The binder covered a patch of strands, loops and helices on aminoglycoside N(6')-acetyltransferase type 1 from Streptococcus, where aromatic and aliphatic side chains lay among serines and charged groups. It was a helical minibinder of 78 residues. All structures, and every verdict of stronger, weaker or unchanged binding, were computed rather than measured.

Target sequence: MKKERGRRAINCEIRFVESAEEFQGILEVFREVFDWEKPDFPDSSYLANVLGNPHFLVFVAKAEGKIIGGLTAYIFPSYQTRKSSIFIYDLGVATNFQRQGIGKSLIDKLLDYAKNHQIQDIFVDTELEDNEDALAFYQKTGFDSQAKVVQYTYDC

Starting binder sequence: MEEYFERRFRIVRLMIKVGKEEKDPDALGNAQTALLELVDDLENLVNAEKFKTMIREAKTLEELKAVADEAEEEARKQ

The binder's first helix supplied most of the interface. Its early turns met target F16, P54 and Y113, its middle crossed target E18, A48 and L51, and its far end reached target S44 and S45. The following loop and second helix added contacts with target S45 and N49. Each trial made one substitution in the working design, meaning the best design up to that point.

## Trial 1: E37P

With E37P, predicted binding held steady. Binder E37, in the second helix, had only grazed target P54, so there was probably little to lose. Proline tends to disrupt helices, however, and the variant could not be placed reliably on the target, leaving its contacts uncertain. The starting sequence remained the working design.

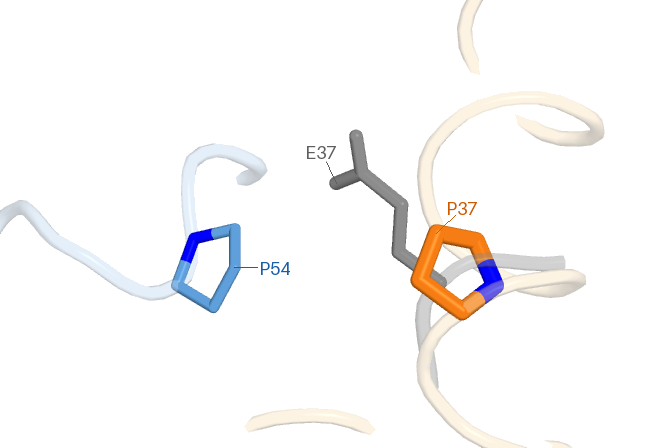
E37P near target P54, with the old side chain in gray, the new one in orange and the target's residues in blue. In every panel, a dashed line is a polar contact in that particular model; some don't hold up in repeat predictions, and the text doesn't count them.

## Trial 2: N30T

Set against the working design, N30T was weaker in predicted binding. Binder N30, in the second helix, had rested against target N49. The shorter, branched threonine may have fitted that contact or the helix less well, but no dependable bound structure emerged to show this. N30 stayed.

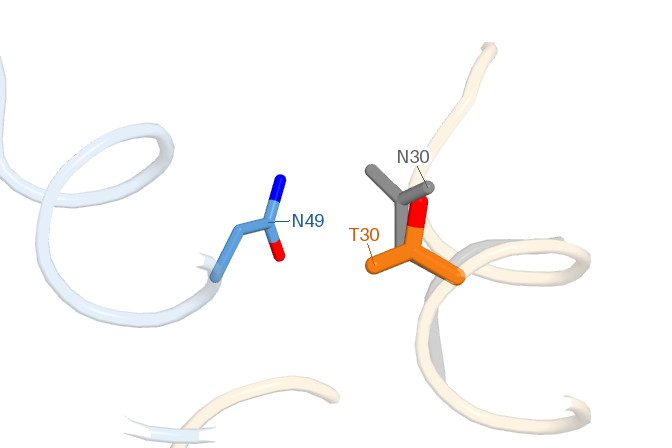
N30T beside target N49.

## Trial 3: Y4L

The modelled interaction of the Y4L variant kept the strength of the working design. Binder Y4, early in the first helix, had hydrogen-bonded to the backbone of target P54 and leaned on target Y113. Leucine lay against target H117 instead, which may have offset those losses. Y4 was retained.

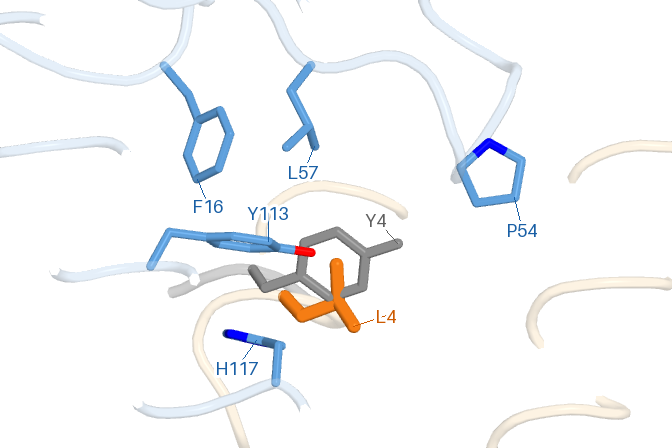
Y4L among target F16, P54, L57, Y113 and H117.

## Trial 4: D41Q

If D41Q went ahead, the prediction was that it would match the working design as a binder. Binder D41, in the second helix, had just brushed target P54, and glutamine found no lasting partner. Elsewhere, binder E22 settled against target S45, while binder L14 and M15 lost their packing with target A48 and N49, respectively. The substitution was not adopted.

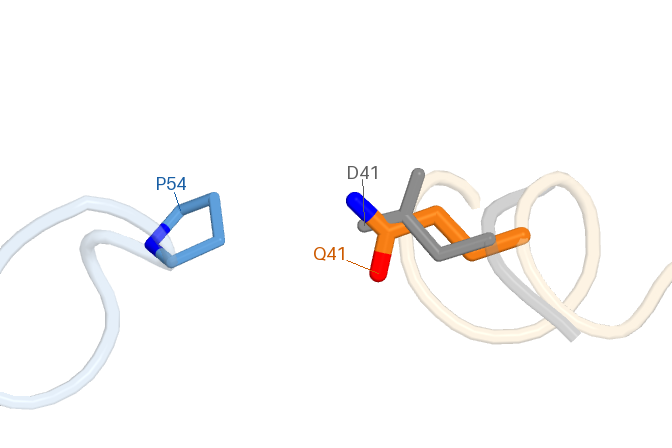
D41Q near target P54.

## Trial 5: E3K

Carrying E3K, the binder was predicted to bind worse than the working design. Binder E3, at the start of the first helix, had lain against target F16. Reversing its charge may have brought repulsion from nearby target K109, though the variant's placement was too uncertain to confirm it. E3 stayed.

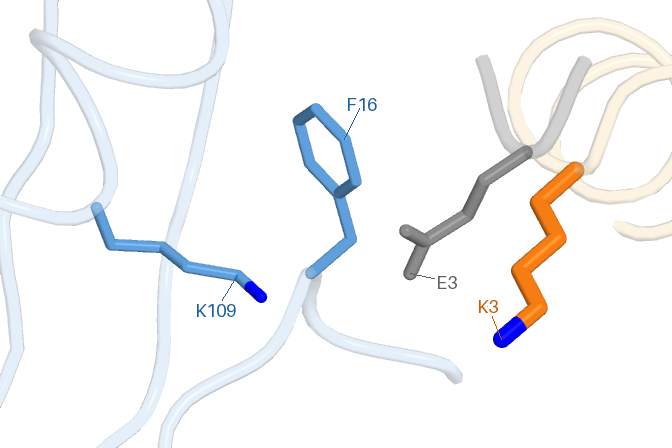
E3K with target F16 and K109.

## Trial 6: D24M

Our model suggested that D24M hindered recognition of the target. From the loop after the first helix, binder D24 had both touched and hydrogen-bonded to target S45. Methionine is a poor hydrogen-bond partner for serine, a plausible cause, although the variant had no well-defined binding position. D24 was kept.

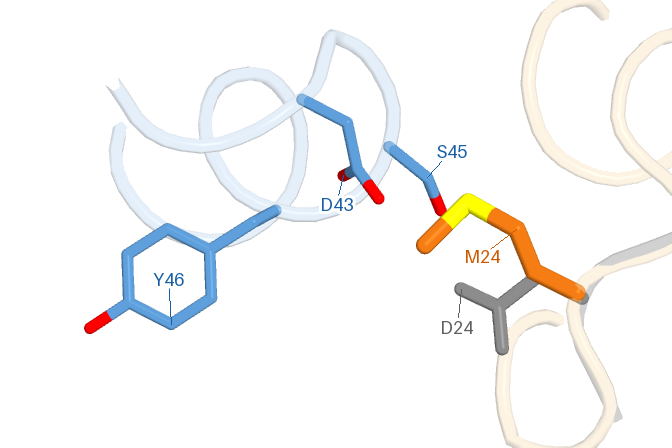
D24M, with the variant laid onto the earlier design's pose, beside target D43, S45 and Y46.

## Trial 7: R10I

With R10I, predicted binding improved greatly. Binder R10, in the first helix, had packed against target E18 and formed a salt bridge with it; isoleucine kept only the packing. Elsewhere, binder Y4 gained contact with target F16, binder R7 hydrogen-bonded to the backbone of target L51, and binder E22 settled against target S45.

An exposed salt bridge often contributes little, because water competes for both charges. The compact isoleucine may have let the whole helix seat more closely. R10I entered the working design.

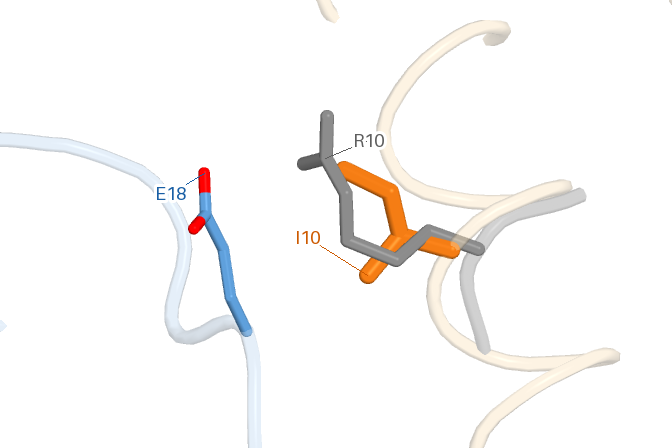
R10I beside target E18.

## Trial 8: R8Y

Compared with the working design, R8Y was far weaker in computed binding. Both arginine and tyrosine at this first-helix position rested on target P54, but neighboring binder R7 lost its hydrogen bond to the backbone of target L51. The rigid ring may have shifted the helix, preserving its own contact at a neighbor's expense. R8 stayed.

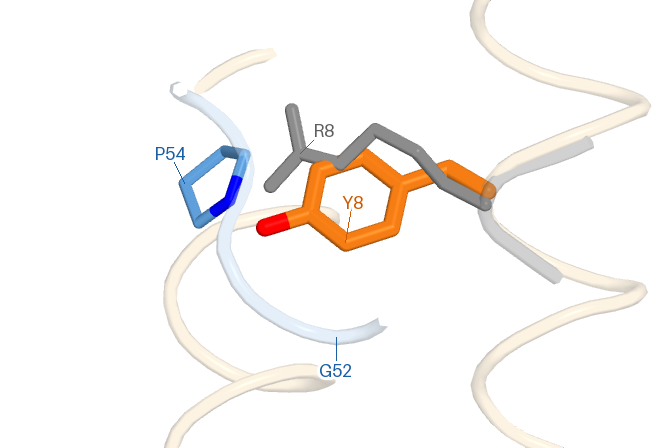
R8Y with target G52 and P54.

## Trial 9: E22R

The modelled interaction of the E22R variant lost much strength against the working design. Binder E22, at the end of the first helix, had sat near the like charge of target D43, so a positive residue might have seemed attractive. Yet glutamate had also packed against target S45 and hydrogen-bonded to its backbone, whereas arginine merely skimmed target D43, S44 and S45. Losing that fit probably outweighed any benefit of charge, and E22 was retained.

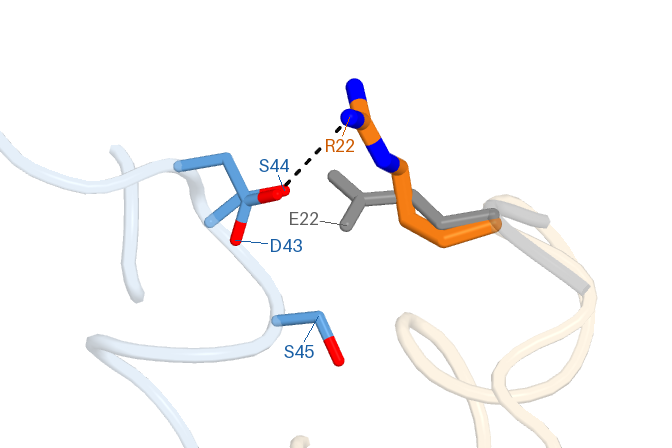
E22R beside target D43, S44 and S45.

## Trial 10: E22N

If E22N went ahead, the variant was expected to equal the working design as a binder. Asparagine removed the negative charge near target D43 and replaced glutamate's contacts with hydrogen bonds to target S44 and S45. Binder D24, however, lost its own hydrogen bond to target S45. The gains and losses appeared to cancel, and E22 stayed.

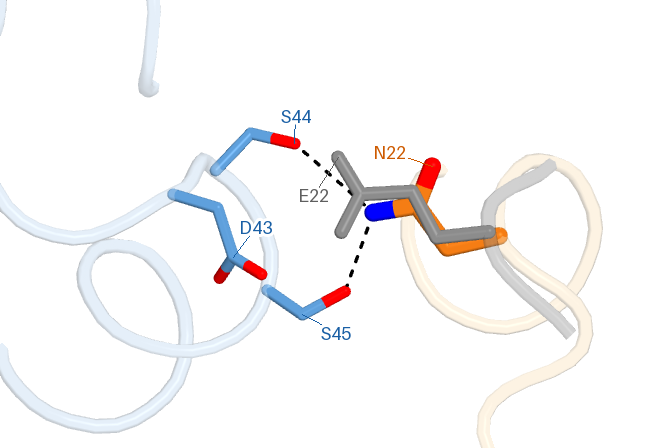
E22N beside target D43, S44 and S45.

## Trial 11: E2W

Carrying E2W, the binder was predicted to bind far worse than the working design. Binder E2, in the N-terminal loop, had lain against target H117 and hydrogen-bonded to it. Tryptophan made no persistent contact. Binder M1 moved against target H117, while binder R7 lost its bond to the backbone of target L51. Bulk apparently could not replace a specific polar pairing, and E2 was kept.

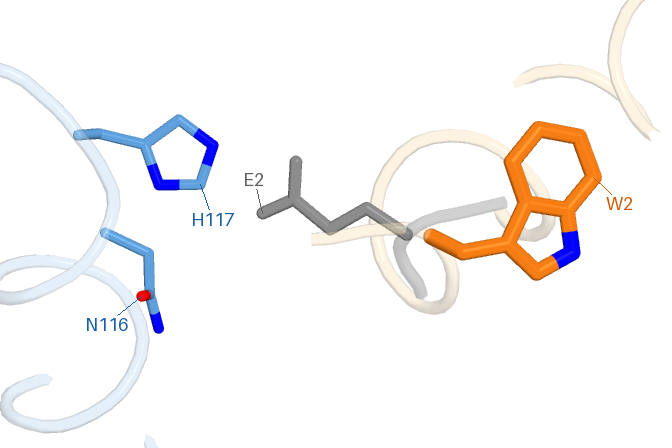
E2W near target N116 and H117.

## Trial 12: I11A

Our model suggested that I11A severely hindered recognition of the target. Binder I11, midway along the first helix, had pressed against target E18 and L51, while alanine scarcely reached target L51 and G52. Farther away, binder E22 lost its hold on target S45, and binder N30 parted from target N49. These distant losses suggested that isoleucine helped position the whole binder. I11 stayed.

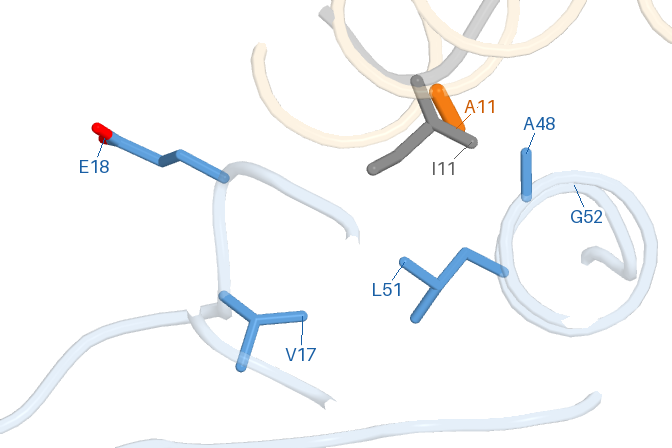
I11A among target V17, E18, A48, L51 and G52.

## Trial 13: A34D

With A34D, predicted binding weakened sharply. Binder A34, in the second helix, had made only glancing contact with target G52. A larger, charged group may have lacked room or access to water there, but without a trustworthy bound structure the cause remained open. A34 was retained.

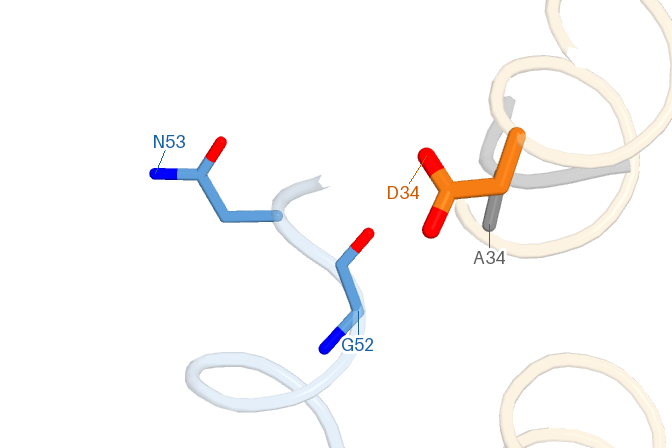
A34D near target G52 and N53.

## Trial 14: R7Y

Set against the working design, R7Y was stronger in predicted binding. Binder R7, in the first helix, had rested on target F16 and hydrogen-bonded to the backbones of target L51 and F56. Tyrosine gave up those bonds but packed against both F16 and V17 of the target, and binder M15 gained contact with target G52. An aromatic ring probably suited this nonpolar patch better than a charged group. R7Y joined R10I in the working design.

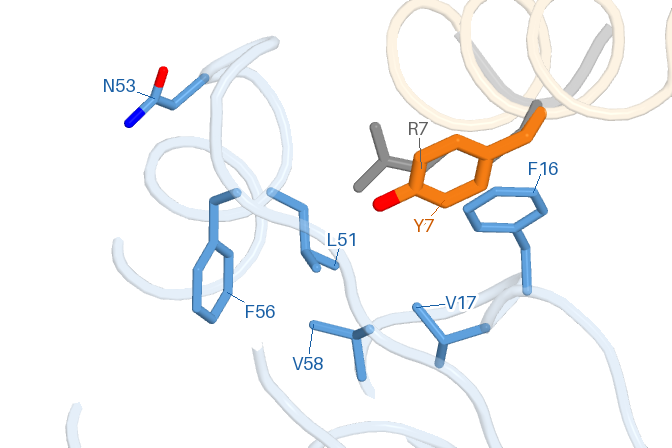
R7Y among target F16, V17, L51, N53, F56 and V58.

## Trial 15: R56E

The computed interaction of the R56E variant kept the strength of the working design. Binder position 56 lay in the third helix, where neither arginine nor glutamate consistently touched the target. That probably explained why even a charge reversal went unnoticed. The substitution was not carried forward.

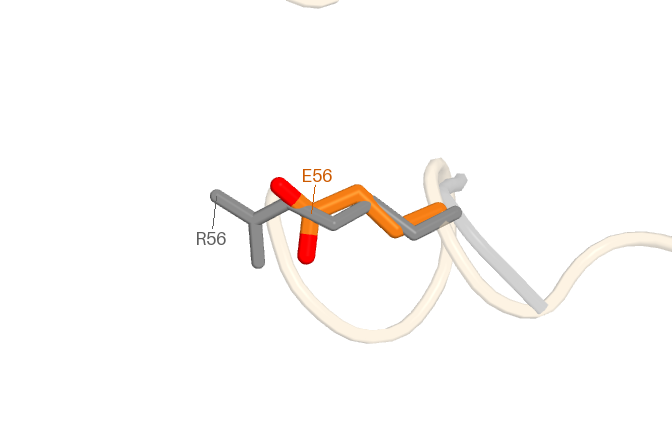
R56E, with no target residue close enough to be drawn.

## Trial 16: E22N

If E22N went ahead alongside R7Y and R10I, it was expected to match the working design as a binder. As before, asparagine traded glutamate's contacts for hydrogen bonds to target S44 and S45, while binder D24 lost its bond to target S45. The tyrosine farther along the helix did not seem to alter this exchange, and E22 stayed.

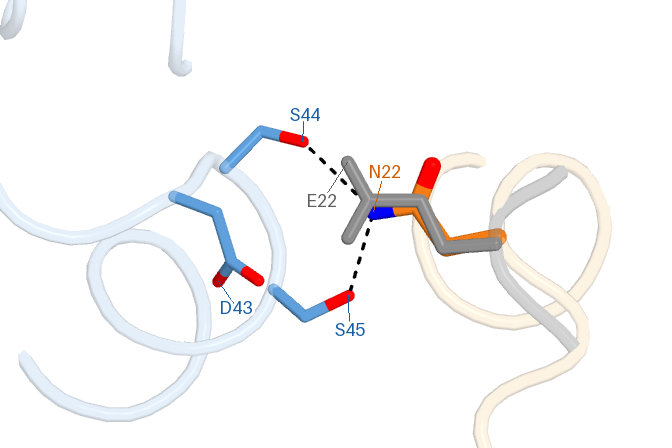
E22N with target D43, S44 and S45.

## Trial 17: L14D

Carrying L14D, the binder was predicted to bind better than the working design. Binder L14, in the first helix, had touched target S19 and A48. Aspartate kept the first contact, gave up the second and hydrogen-bonded to the backbone of target A20, while binder I11 gained packing against target E18.

Backbone NH groups at the start of a helix often lack partners, and a short acidic side chain suits them well. Such a pairing at target A20 may have outweighed the lost nonpolar contact. L14D entered the working design.

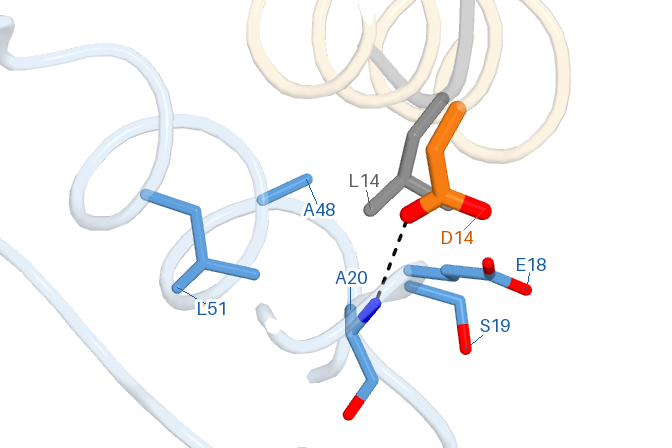
L14D among target E18, S19, A20, A48 and L51.

## Trial 18: E3V

Our model suggested that E3V hindered recognition of the target. In the working design, binder E3 both lay against target F16 and formed a salt bridge with target K109. Valine preserved only the packing. Together with E3K, this suggested that the negative charge mattered here, and E3 was kept.

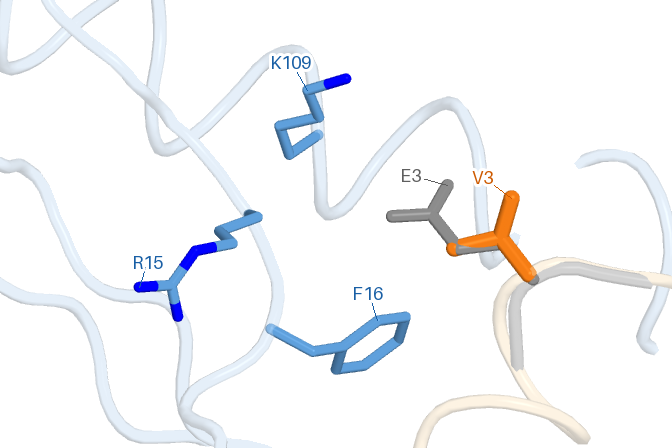
E3V with target R15, F16 and K109.

## The resulting design and the target's preferences

The best design carried R7Y/R10I/L14D. It was predicted to bind far better than the starting design, and its interface was modelled with confidence.

Final binder sequence: MEEYFEYRFIIVRDMIKVGKEEKDPDALGNAQTALLELVDDLENLVNAEKFKTMIREAKTLEELKAVADEAEEEARKQ

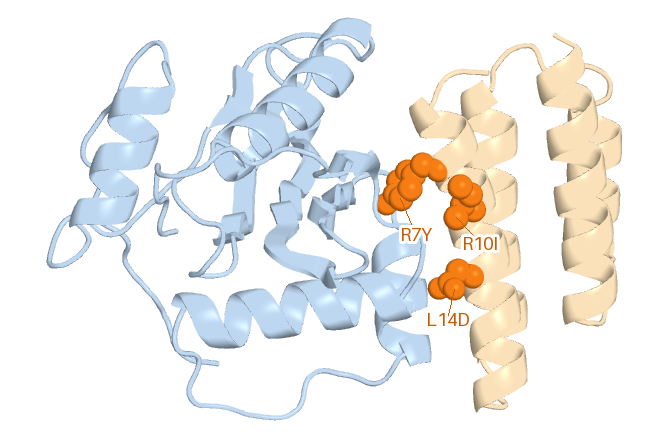
The whole final complex, with the target in pale blue, the binder in pale orange and the side chains of R7Y/R10I/L14D as orange spheres.

The predictions favored an interface carried by the binder's first helix, with nonpolar packing at its center. That meant an aromatic ring at binder position 7 against target F16 and V17, a compact hydrophobic residue at 10 against target E18, and isoleucine's bulk at 11 against target L51. Binder Y4 and R8 covered target P54, though leucine was tolerated at position 4. Binder M15 and V18 extended the packing toward target A48 and S45 but were never varied.

Around this center, the predictions favored well-placed acidic side chains: binder E2 for target H117, binder E3 for target K109, binder D14 for the backbone of target A20, and binder D24 for target S45. At binder position 22, glutamate and asparagine served about equally as hydrogen-bond partners.

The changes they disfavored in the binder were positive charge at 3 or 22, nonpolar replacements at 2, 3 or 24, tyrosine at 8, alanine at 11, threonine at 30 and aspartate at 34. Simple charge matching was an unreliable guide, since giving up the salt bridge to target E18 accompanied a large predicted gain, while giving up the one to target K109 accompanied a loss. Overall, the predictions favored side chains that suited their immediate partners while leaving the rest of the helix well seated.